# Fitting a helical minibinder to a DUF4178 protein

A surface that mixes greasy and charged side chains poses an awkward problem: a binder has to cover the hydrocarbon without stranding polar groups away from water. This site on a DUF4178 domain-containing protein from Leptotrichiaceae was such a surface, with isoleucine, methionine and aromatic rings lying among lysines, asparagines and an aspartate.

The target sequence: MQENIKIDMGIMSIFKMMKNVKKLYFKSQSLSNSCMDWNYMGIGTVELTLDYNKLYFSEEIILDNNAKYIDKKMWYFHDSFIEFYHYRNEKYEKIFEFSIRNNKFVLKEKYECQPDVYYGALSVLEDKIFFTMNIRGMRKDELLEYIYFPDDNMEQDS

The starting minibinder, 66 residues long: VSEALERLIARVKERLERAEDDELDEIVTEHRYAIYAESDDEPENRELFRRLAEALERVRRRRRRR

In silico complex, binder last:
Amino acid sequence: MQENIKIDMGIMSIFKMMKNVKKLYFKSQSLSNSCMDWNYMGIGTVELTLDYNKLYFSEEIILDNNAKYIDKKMWYFHDSFIEFYHYRNEKYEKIFEFSIRNNKFVLKEKYECQPDVYYGALSVLEDKIFFTMNIRGMRKDELLEYIYFPDDNMEQDS
Amino acid sequence: VSEALERLIARVKERLERAEDDELDEIVTEHRYAIYAESDDEPENRELFRRLAEALERVRRRRRRR
Repeated sequence: MQENIKIDMGIMSIFKMMKNVKKLYFKSQSLSNSCMDWNYMGIGTVELTLDYNKLYFSEEIILDNNAKYIDKKMWYFHDSFIEFYHYRNEKYEKIFEFSIRNNKFVLKEKYECQPDVYYGALSVLEDKIFFTMNIRGMRKDELLEYIYFPDDNMEQDS
Repeated sequence: VSEALERLIARVKERLERAEDDELDEIVTEHRYAIYAESDDEPENRELFRRLAEALERVRRRRRRR
């Protein structure tokens, strides 16, 4: 049908959504095995920079405890998979790789950052992007959720 | 075709000429995404993708003769 396109249409679809993201909702929850008591909610903005097939998210989140949180992420788009990078130690470090199977994003492998292990999930529902991380370690069992809103959908939902 | 998209095609041609063989496919992938970032016009995008594929093949043909 589209003879010259090699890029998976599900990956292209989320790329088009991500390049228009301006706002986010954040939630963290400490699960039953956690010693951390990290239970926060926040809203934030994304300043996006596009470099071909790399989308840089500069995030600023205000938590419900009034803390301001700044984070940097990069999404690296390939023909059949997406890589997720997190900025730390003055560089972007690859954390996750997601492919598409049966119209769902599938994590290739967990990320090991001794003593912790990270699991990730990516999905699209109702024109919103859901990205979650579960951090597991001796004292941690934390769920972090990011909901990204292309354009101004967040204002319509409030 | 917009001026931005024509500049993009010119940039890809220059990058392909200078790139290593194992970089060529990635450069094309990068520019397919750049086209989708600029345009939702499917017939135009397909033509631009054809031009990218032609540019890649032209570079590969030249390198096979070395």

All structures and binding effects described here came from computation, not measurement. The starting binder met the target mainly through its second helix, and each variant was built on the current lead, the best design up to that point.

## Helix 2 and its flanks

The first variant was E30A/R32L/F49P. In the starting binder, Glu30 lay against the target's Tyr52, Arg32 against its Lys6 and Ile7, and Phe49, on helix 3, against its Ile5. With these mutations, the predicted interaction was essentially undisturbed, and the starting design remained the lead.

Ala30 still met Tyr52, Leu32 touched Ile5 and Ile7, and Pro49 only grazed Ile5. The binder's Val28 also reached Ile5, while its Thr29 lost a hydrogen bond to the target's Asp79. Gains and losses may have cancelled.

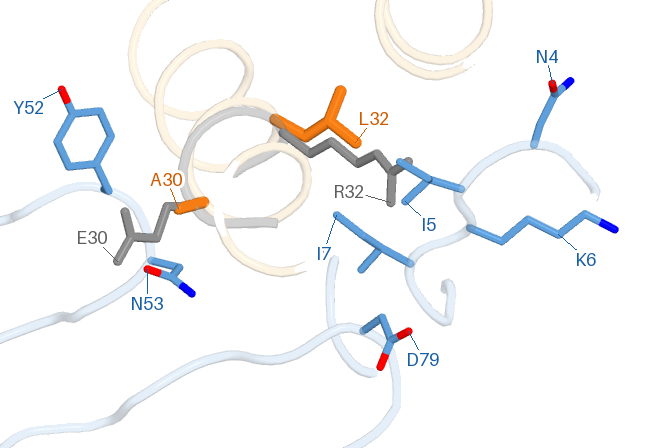
R32L and E30A near target Ile5, Lys6, Ile7 and Tyr52, with old side chains in gray, new ones in orange and target residues in blue. In every panel, a dashed line is a polar contact in that particular model; only those that persist from model to model count as bonds in the text.

D40W replaced a binder loop aspartate that formed a salt bridge with the target's Lys16. Relative to the current lead, it was predicted to bind worse and was dropped. No reliable pose emerged, but trading a complementary charge for a bulky ring plausibly suited the lysine poorly.

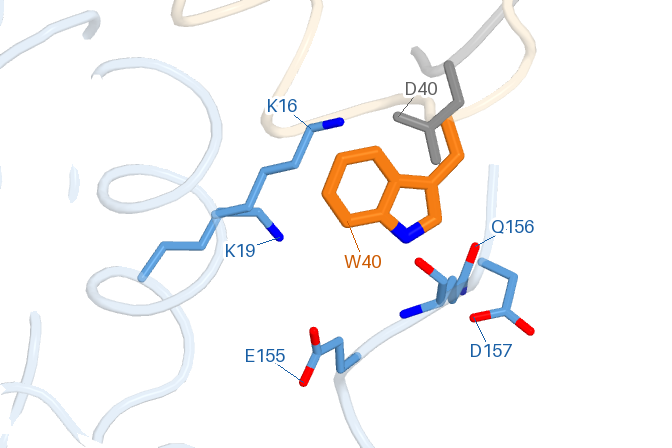
D40W beside target Lys16 and Lys19.

E26T/E30H/A37Y altered helix 2, where Glu26 hydrogen-bonded to the target's Asn53 and Tyr76, Glu30 leaned on its Tyr52, and Ala37 skimmed its Phe15, Lys19 and Leu50. In this variant, modelled recognition of the target was poorer. The new side chains could not be placed with confidence, so lost hydrogen bonds at position 26 and crowding at 37 were only possible causes.

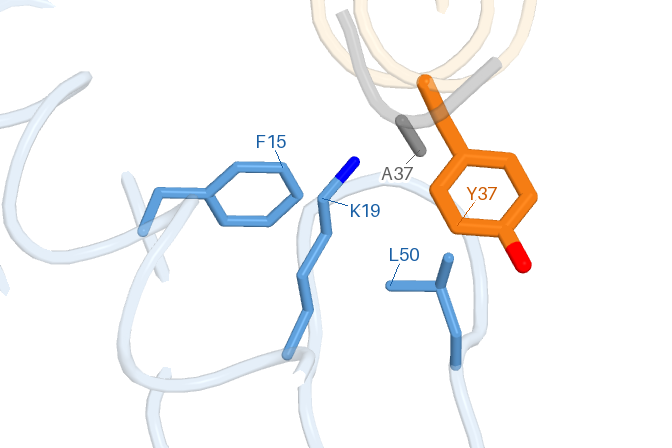
A37Y with target Phe15, Lys19 and Leu50.

R11Q/E30L/R46A spanned the binder's three helices. Arg11 brushed the target's Tyr52, Glu30 rested on the same residue, and Arg46 had no consistent partner. Per the model, binding moved downward, and the lead stayed unchanged. The resulting pose was too uncertain to explain why.

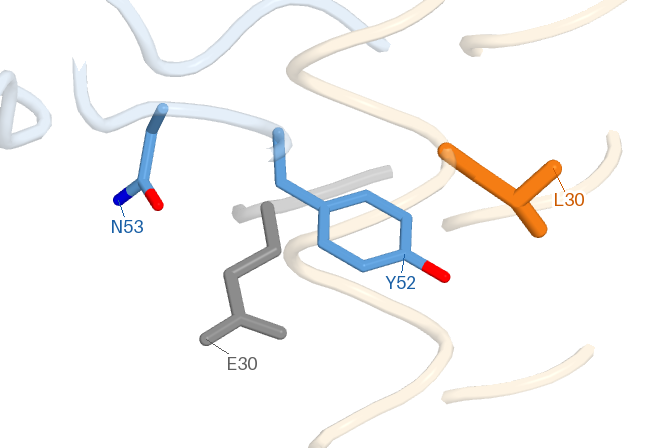
E30L near target Tyr52 and Asn53, with the variant laid onto the earlier design's pose.

## The patch around the target's Phe15

Y36L changed a helix 2 tyrosine that lay across the target's Met12 and Lys16. When introduced into this binder, it greatly improved predicted binding, and the variant became the current lead.

Leu36 kept Met12 and met the target's Phe15 in place of Lys16. The binder's Tyr33 gave up Met12 and settled against the target's His78, while its Asp40 gained a salt bridge to the target's Lys19. A compact, branched hydrocarbon probably fitted this greasy patch better than a long phenol, letting its neighbors adjust.

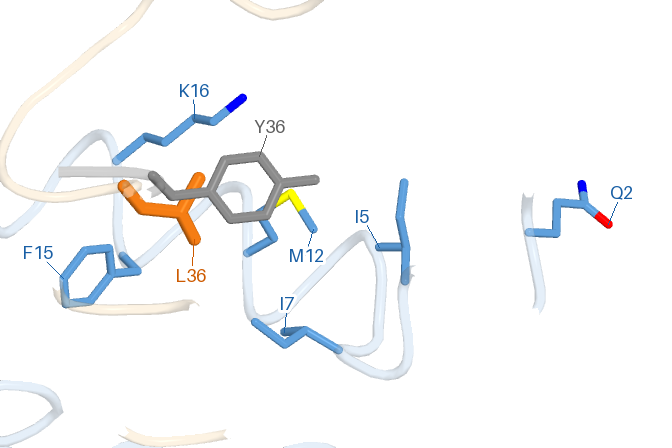
Y36L among target Met12, Phe15 and Lys16.

Next came Y33F/S39T. The binder's Tyr33 nestled among the target's Ile7, Phe15, Asn53, Phe77 and His78 and hydrogen-bonded to the His78 backbone, whereas its loop residue Ser39 made no lasting contact. Due to this pair, the computed interaction was undermined, and neither mutation was kept.

Phe33 retained the ring's neighbors and added the target's Ile11, Thr39 stayed uninvolved, and the binder's Arg32 formed a salt bridge with the target's Asp79. The missing hydrogen bond may have mattered in this particular lead, but the pair did not isolate it.

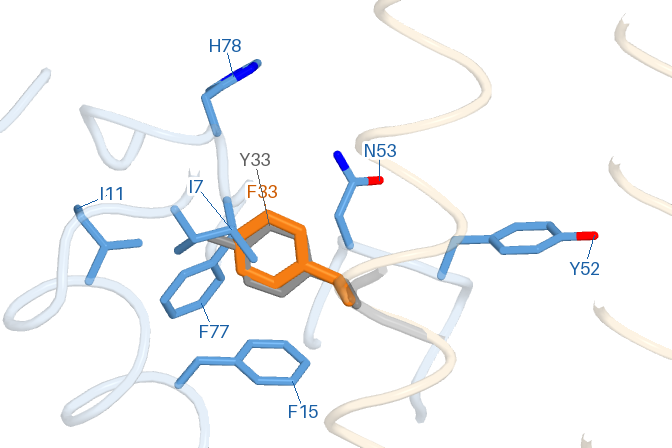
Y33F surrounded by target Ile7, Ile11, Phe15, Phe77 and His78.

## The target loops bearing Asp79 and Tyr52

D25K/T29V/R32M ran along one side of helix 2. Asp25 had no regular partner, Thr29 hydrogen-bonded to the target's Asp79, and Arg32 lay along its Lys6 and Ile7. Relative to the current lead, this variant was expected to bind better, and all three mutations were carried forward with Leu36.

Lys25 formed a salt bridge with Asp79 and touched the target's Ile5. Val29 met Ile5 and the target's His78, Met32 covered Ile7, and the binder's Val28 reached Ile5, although its Asp40 lost the bridge to Lys19. Pairing the acid with a positive charge while giving the isoleucines nonpolar company probably helped, though no single mutation could be credited.

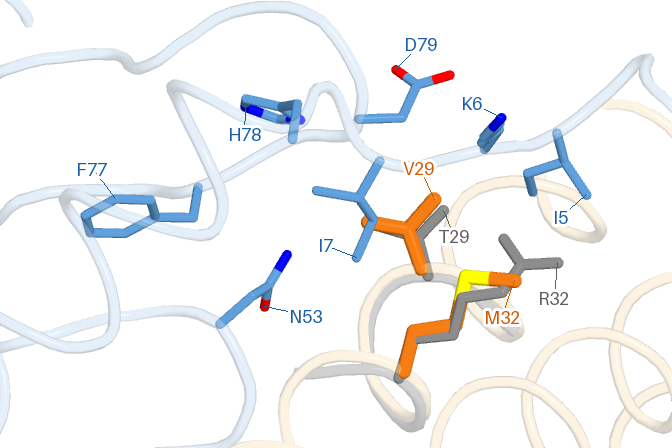
T29V and R32M alongside target Ile5, Ile7, His78 and Asp79.

E26R/A34G replaced the binder glutamate that hydrogen-bonded to the target's Asn53 and Tyr76, and the alanine that sat against its Tyr52. In this variant, predicted recognition was about intact, and the lead did not change.

Arg26 found no stable partner and Gly34 scarcely reached Tyr52. Meanwhile the binder's Val29 touched the target's Asp79, and its Asp40 regained the bridge to Lys19, which may have offset those losses.

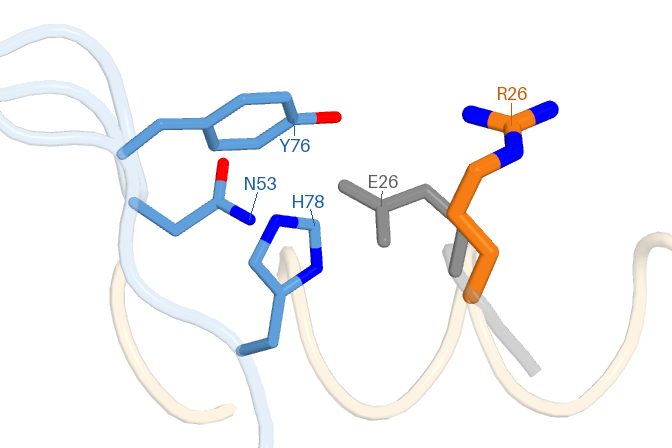
E26R near target Asn53, Tyr76 and His78.

## Helix 3 and the middle of helix 2

Y33F/A53K paired a change to the binder's Tyr33, bonded to the backbone of the target's His78, with one at its Ala53, which just reached the target's Ile5 from helix 3. Per the model, binding moved neither clearly up nor down, so the lead was retained.

Phe33 again lost its hydrogen bond and picked up the target's Ile11, while Lys53 hydrogen-bonded to the Ile5 backbone. The binder's Val29 shifted from Ile5 to Asp79, its Ala37 met Phe15, and its Asp40 paired with Lys19. These exchanges apparently brought no net benefit.

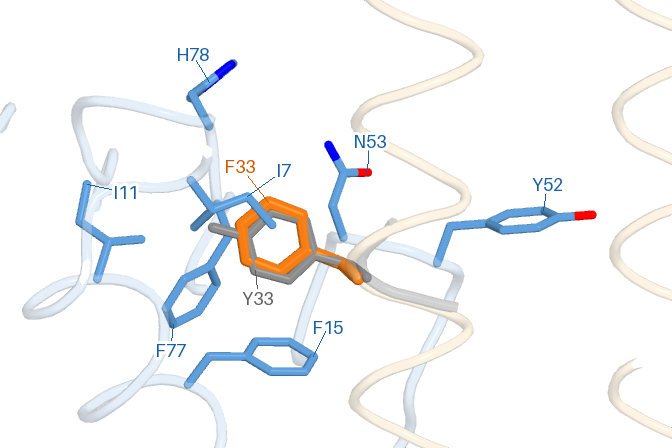
Y33F with target Ile11, Phe15, Phe77 and His78.

In E30A/A53Q, the binder gave up Glu30, by then resting on the target's Tyr52 and Asn53, and Ala53, with its faint contact to Ile5. Introduced together, these mutations improved computed binding, and the variant took over as the current lead.

Gln53 lay against the target's Asn4 and hydrogen-bonded to the Ile5 backbone, while Ala30 hardly reached its former partners. The binder's Glu26 added packing against Tyr76, and its Val29 let go of Ile5. Glutamine's length and amide group plausibly suited the exposed backbone of this target loop, though removing Glu30 could also have contributed.

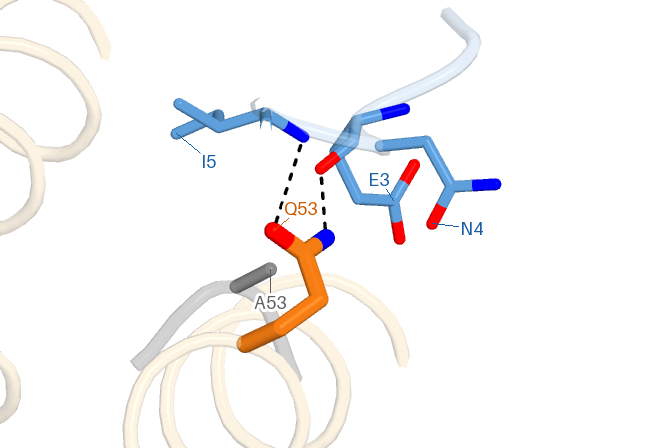
A53Q beside target Glu3, Asn4 and Ile5.

## The hydrophobic center and its rim

Y33L/L36V/R60H changed the binder's Tyr33, seated among the target's aromatic residues, its Leu36, set against Met12 and Phe15, and its Arg60, which grazed the target's Gln2 from helix 3. Due to these mutations, the predicted interaction was severely undermined, and the variant was discarded. It had no dependable pose, but shrinking two central side chains at once may have left the hydrophobic patch poorly filled.

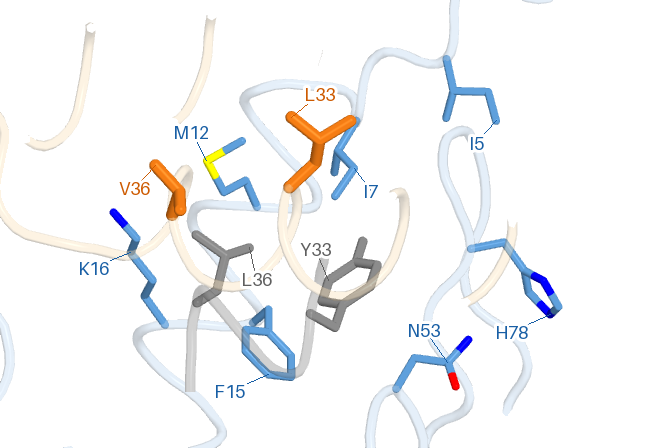
Y33L and L36V near target Ile7, Met12, Phe15 and His78, with the variant overlaid on the earlier design's pose.

K25N/A30F replaced the binder lysine that touched the target's Ile5 and bridged to its Asp79, along with the alanine at the fringe of Tyr52 and Asn53. Relative to the current lead, the pair was predicted to bind far worse.

Asn25 kept Ile5 but lost the salt bridge. Phe30 pressed against Tyr52, and the binder's Glu26 lost its packing against Tyr76. The missing charge, the added bulk or both could have been responsible.

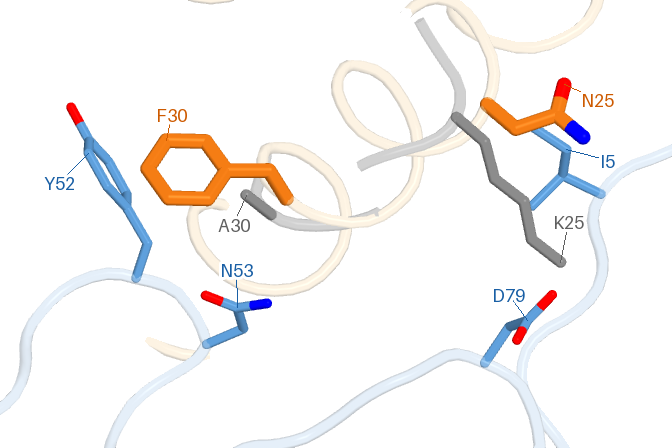
K25N and A30F with target Ile5, Tyr52, Asn53 and Asp79.

V29A/H31D/R64F involved the binder's Val29, which lay on the target's His78, its His31, which lay on Tyr52, and its Arg64, which brushed the target's Met1 from helix 3. In this variant, modelled recognition was much poorer. With no trustworthy pose, the cause stayed open, although a smaller residue at 29 and a carboxylate beside the Tyr52 ring were both plausible liabilities.

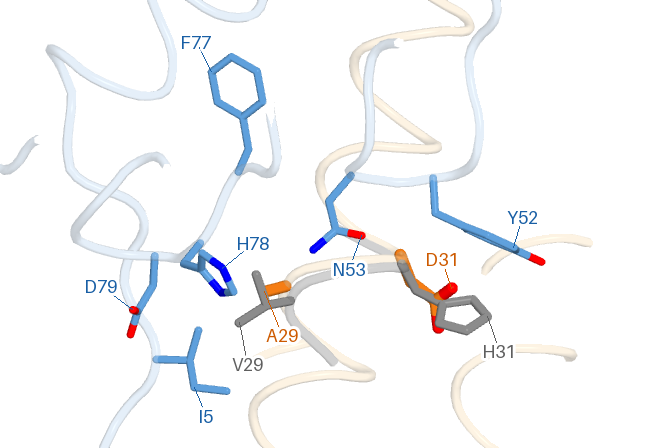
V29A and H31D near target Tyr52, His78 and Asp79.

## The pocket around the binder's Tyr33

Y33F alone removed only the hydroxyl from the binder tyrosine that hydrogen-bonded to the target's His78 backbone. Per the model, binding moved neither up nor down appreciably, and the lead kept tyrosine.

Phe33 held the same ring contacts and added the target's Ile11, while the binder's Val29 gained Ile5 and Asp79. In this lead, the hydrogen bond appeared dispensable, perhaps because extra packing made up for it.

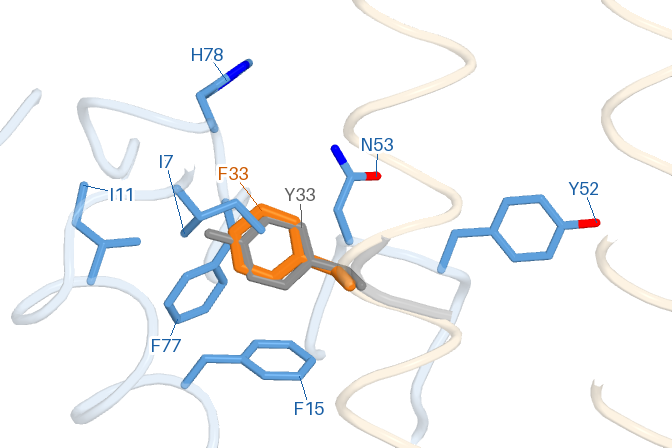
Y33F amid target Ile7, Ile11, Phe15 and His78.

Y33F/S39T was then applied to this lead, again changing the pocket tyrosine and the unengaged loop serine. When introduced here, the pair had little effect on predicted binding and was not adopted.

Phe33 once more exchanged the hydrogen bond for contact with the target's Ile11, Thr39 found no partner, and the binder's Val29 touched Asp79. Since the same pair had hurt the earlier Y36L lead, its cost seemed to depend on the surrounding sequence. The contacts did not clearly show why.

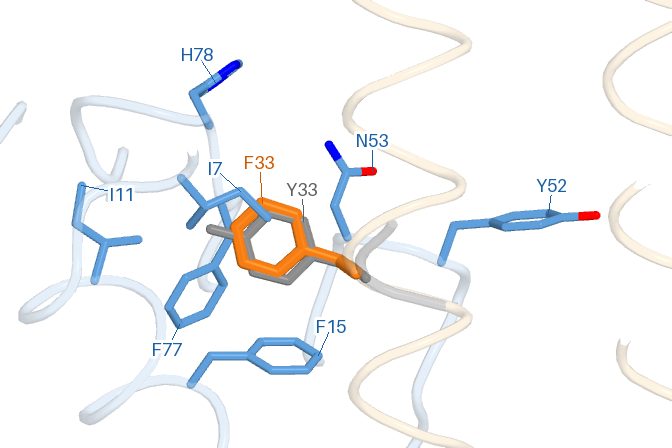
Y33F next to target Ile11, Asn53, Phe77 and His78.

## The target's N-terminal loop

Q53K/R65A changed the binder glutamine that touched the target's Asn4 and bonded to its Ile5 backbone, plus a tail arginine with no persistent contact. With these mutations, the computed interaction was largely undisturbed, and the lead stood.

Lys53 kept the backbone hydrogen bond without the Asn4 contact, Ala65 stayed uninvolved, and the binder's Glu26 lost its packing against Tyr76. Another long hydrogen-bond donor could apparently stand in for glutamine.

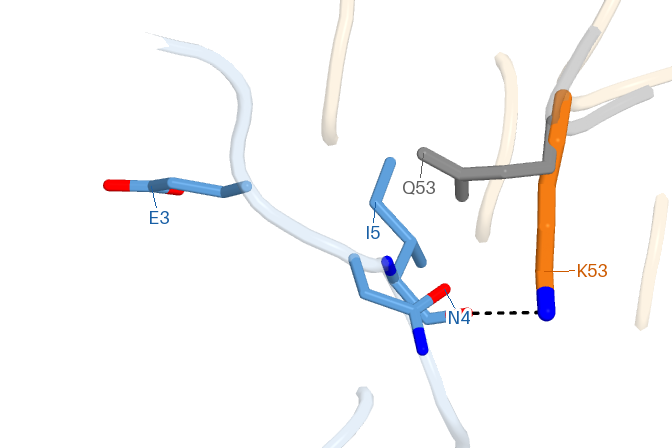
Q53K beside target Glu3, Asn4 and Ile5.

Q53A cut that same glutamine, the partner of Asn4 and the Ile5 backbone, back to the original alanine. Relative to the current lead, it was predicted to bind far worse, so glutamine stayed.

No reliable pose emerged, but a methyl group cannot donate the hydrogen bond that glutamine and lysine shared. Earlier leads had managed with Ala53 while they still carried Glu30, suggesting that the donor mattered most once position 30 was alanine.

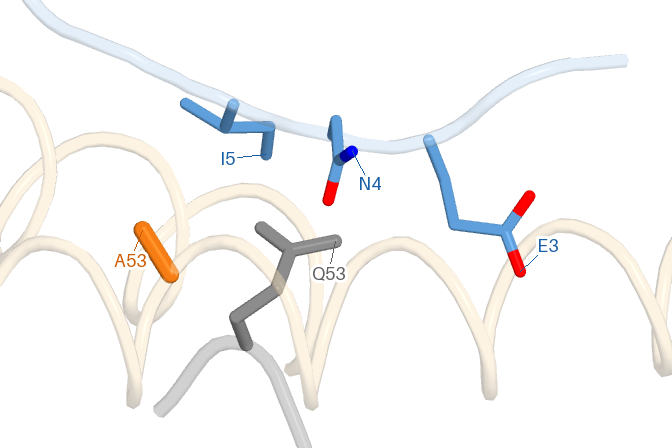
Q53A near target Glu3, Asn4 and Ile5, with the variant superimposed on the earlier design's pose.

## The whole interface

The best design overall carried D25K/T29V/E30A/R32M/Y36L/A53Q. Its interface was modelled with confidence, and it was predicted to bind far better than the start.

Its sequence: VSEALERLIARVKERLERAEDDELKEIVVAHMYAILAESDDEPENRELFRRLQEALERVRRRRRRR

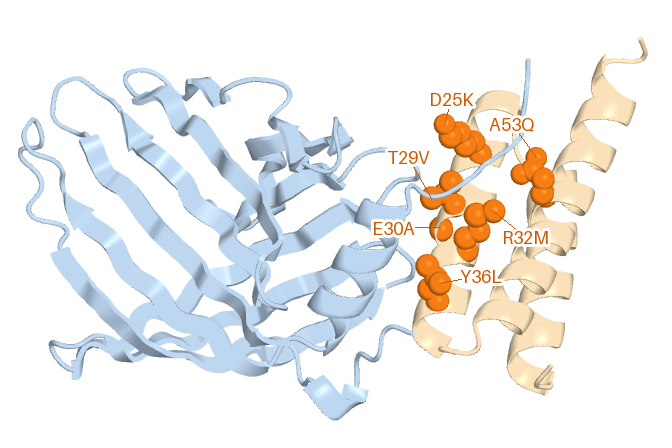
The final complex, with the target in pale blue, the binder in pale orange and side chains that differ from the start as orange spheres.

The predictions favored a closely fitted hydrophobic face on binder helix 2. Leucine at 36, against the target's Met12 and Phe15, gave the clearest single gain. An aromatic ring at 33 filled the neighboring pocket, with tyrosine and phenylalanine about equal in the final design. Val28, Val29 and Met32 extended that face over the target's Ile5, Ile7 and His78, while His31 and Ala34 met its Tyr52.

At the edges, the predictions favored a lysine at binder position 25 facing the target's Asp79, though it was never tested alone, and a long hydrogen-bond donor at 53 to reach the Ile5 backbone. The binder's Glu26 bonded to the target's Asn53 and Tyr76 but proved replaceable in one variant.

The clearest choices to avoid were tyrosine at 36, tryptophan at 40, and alanine at 53 alongside Ala30. The predictions also disfavored shrinking 29, 33 or the leucine at 36, placing an acid at 31, and putting histidine, leucine or phenylalanine at 30, although those warnings came only from combined mutations.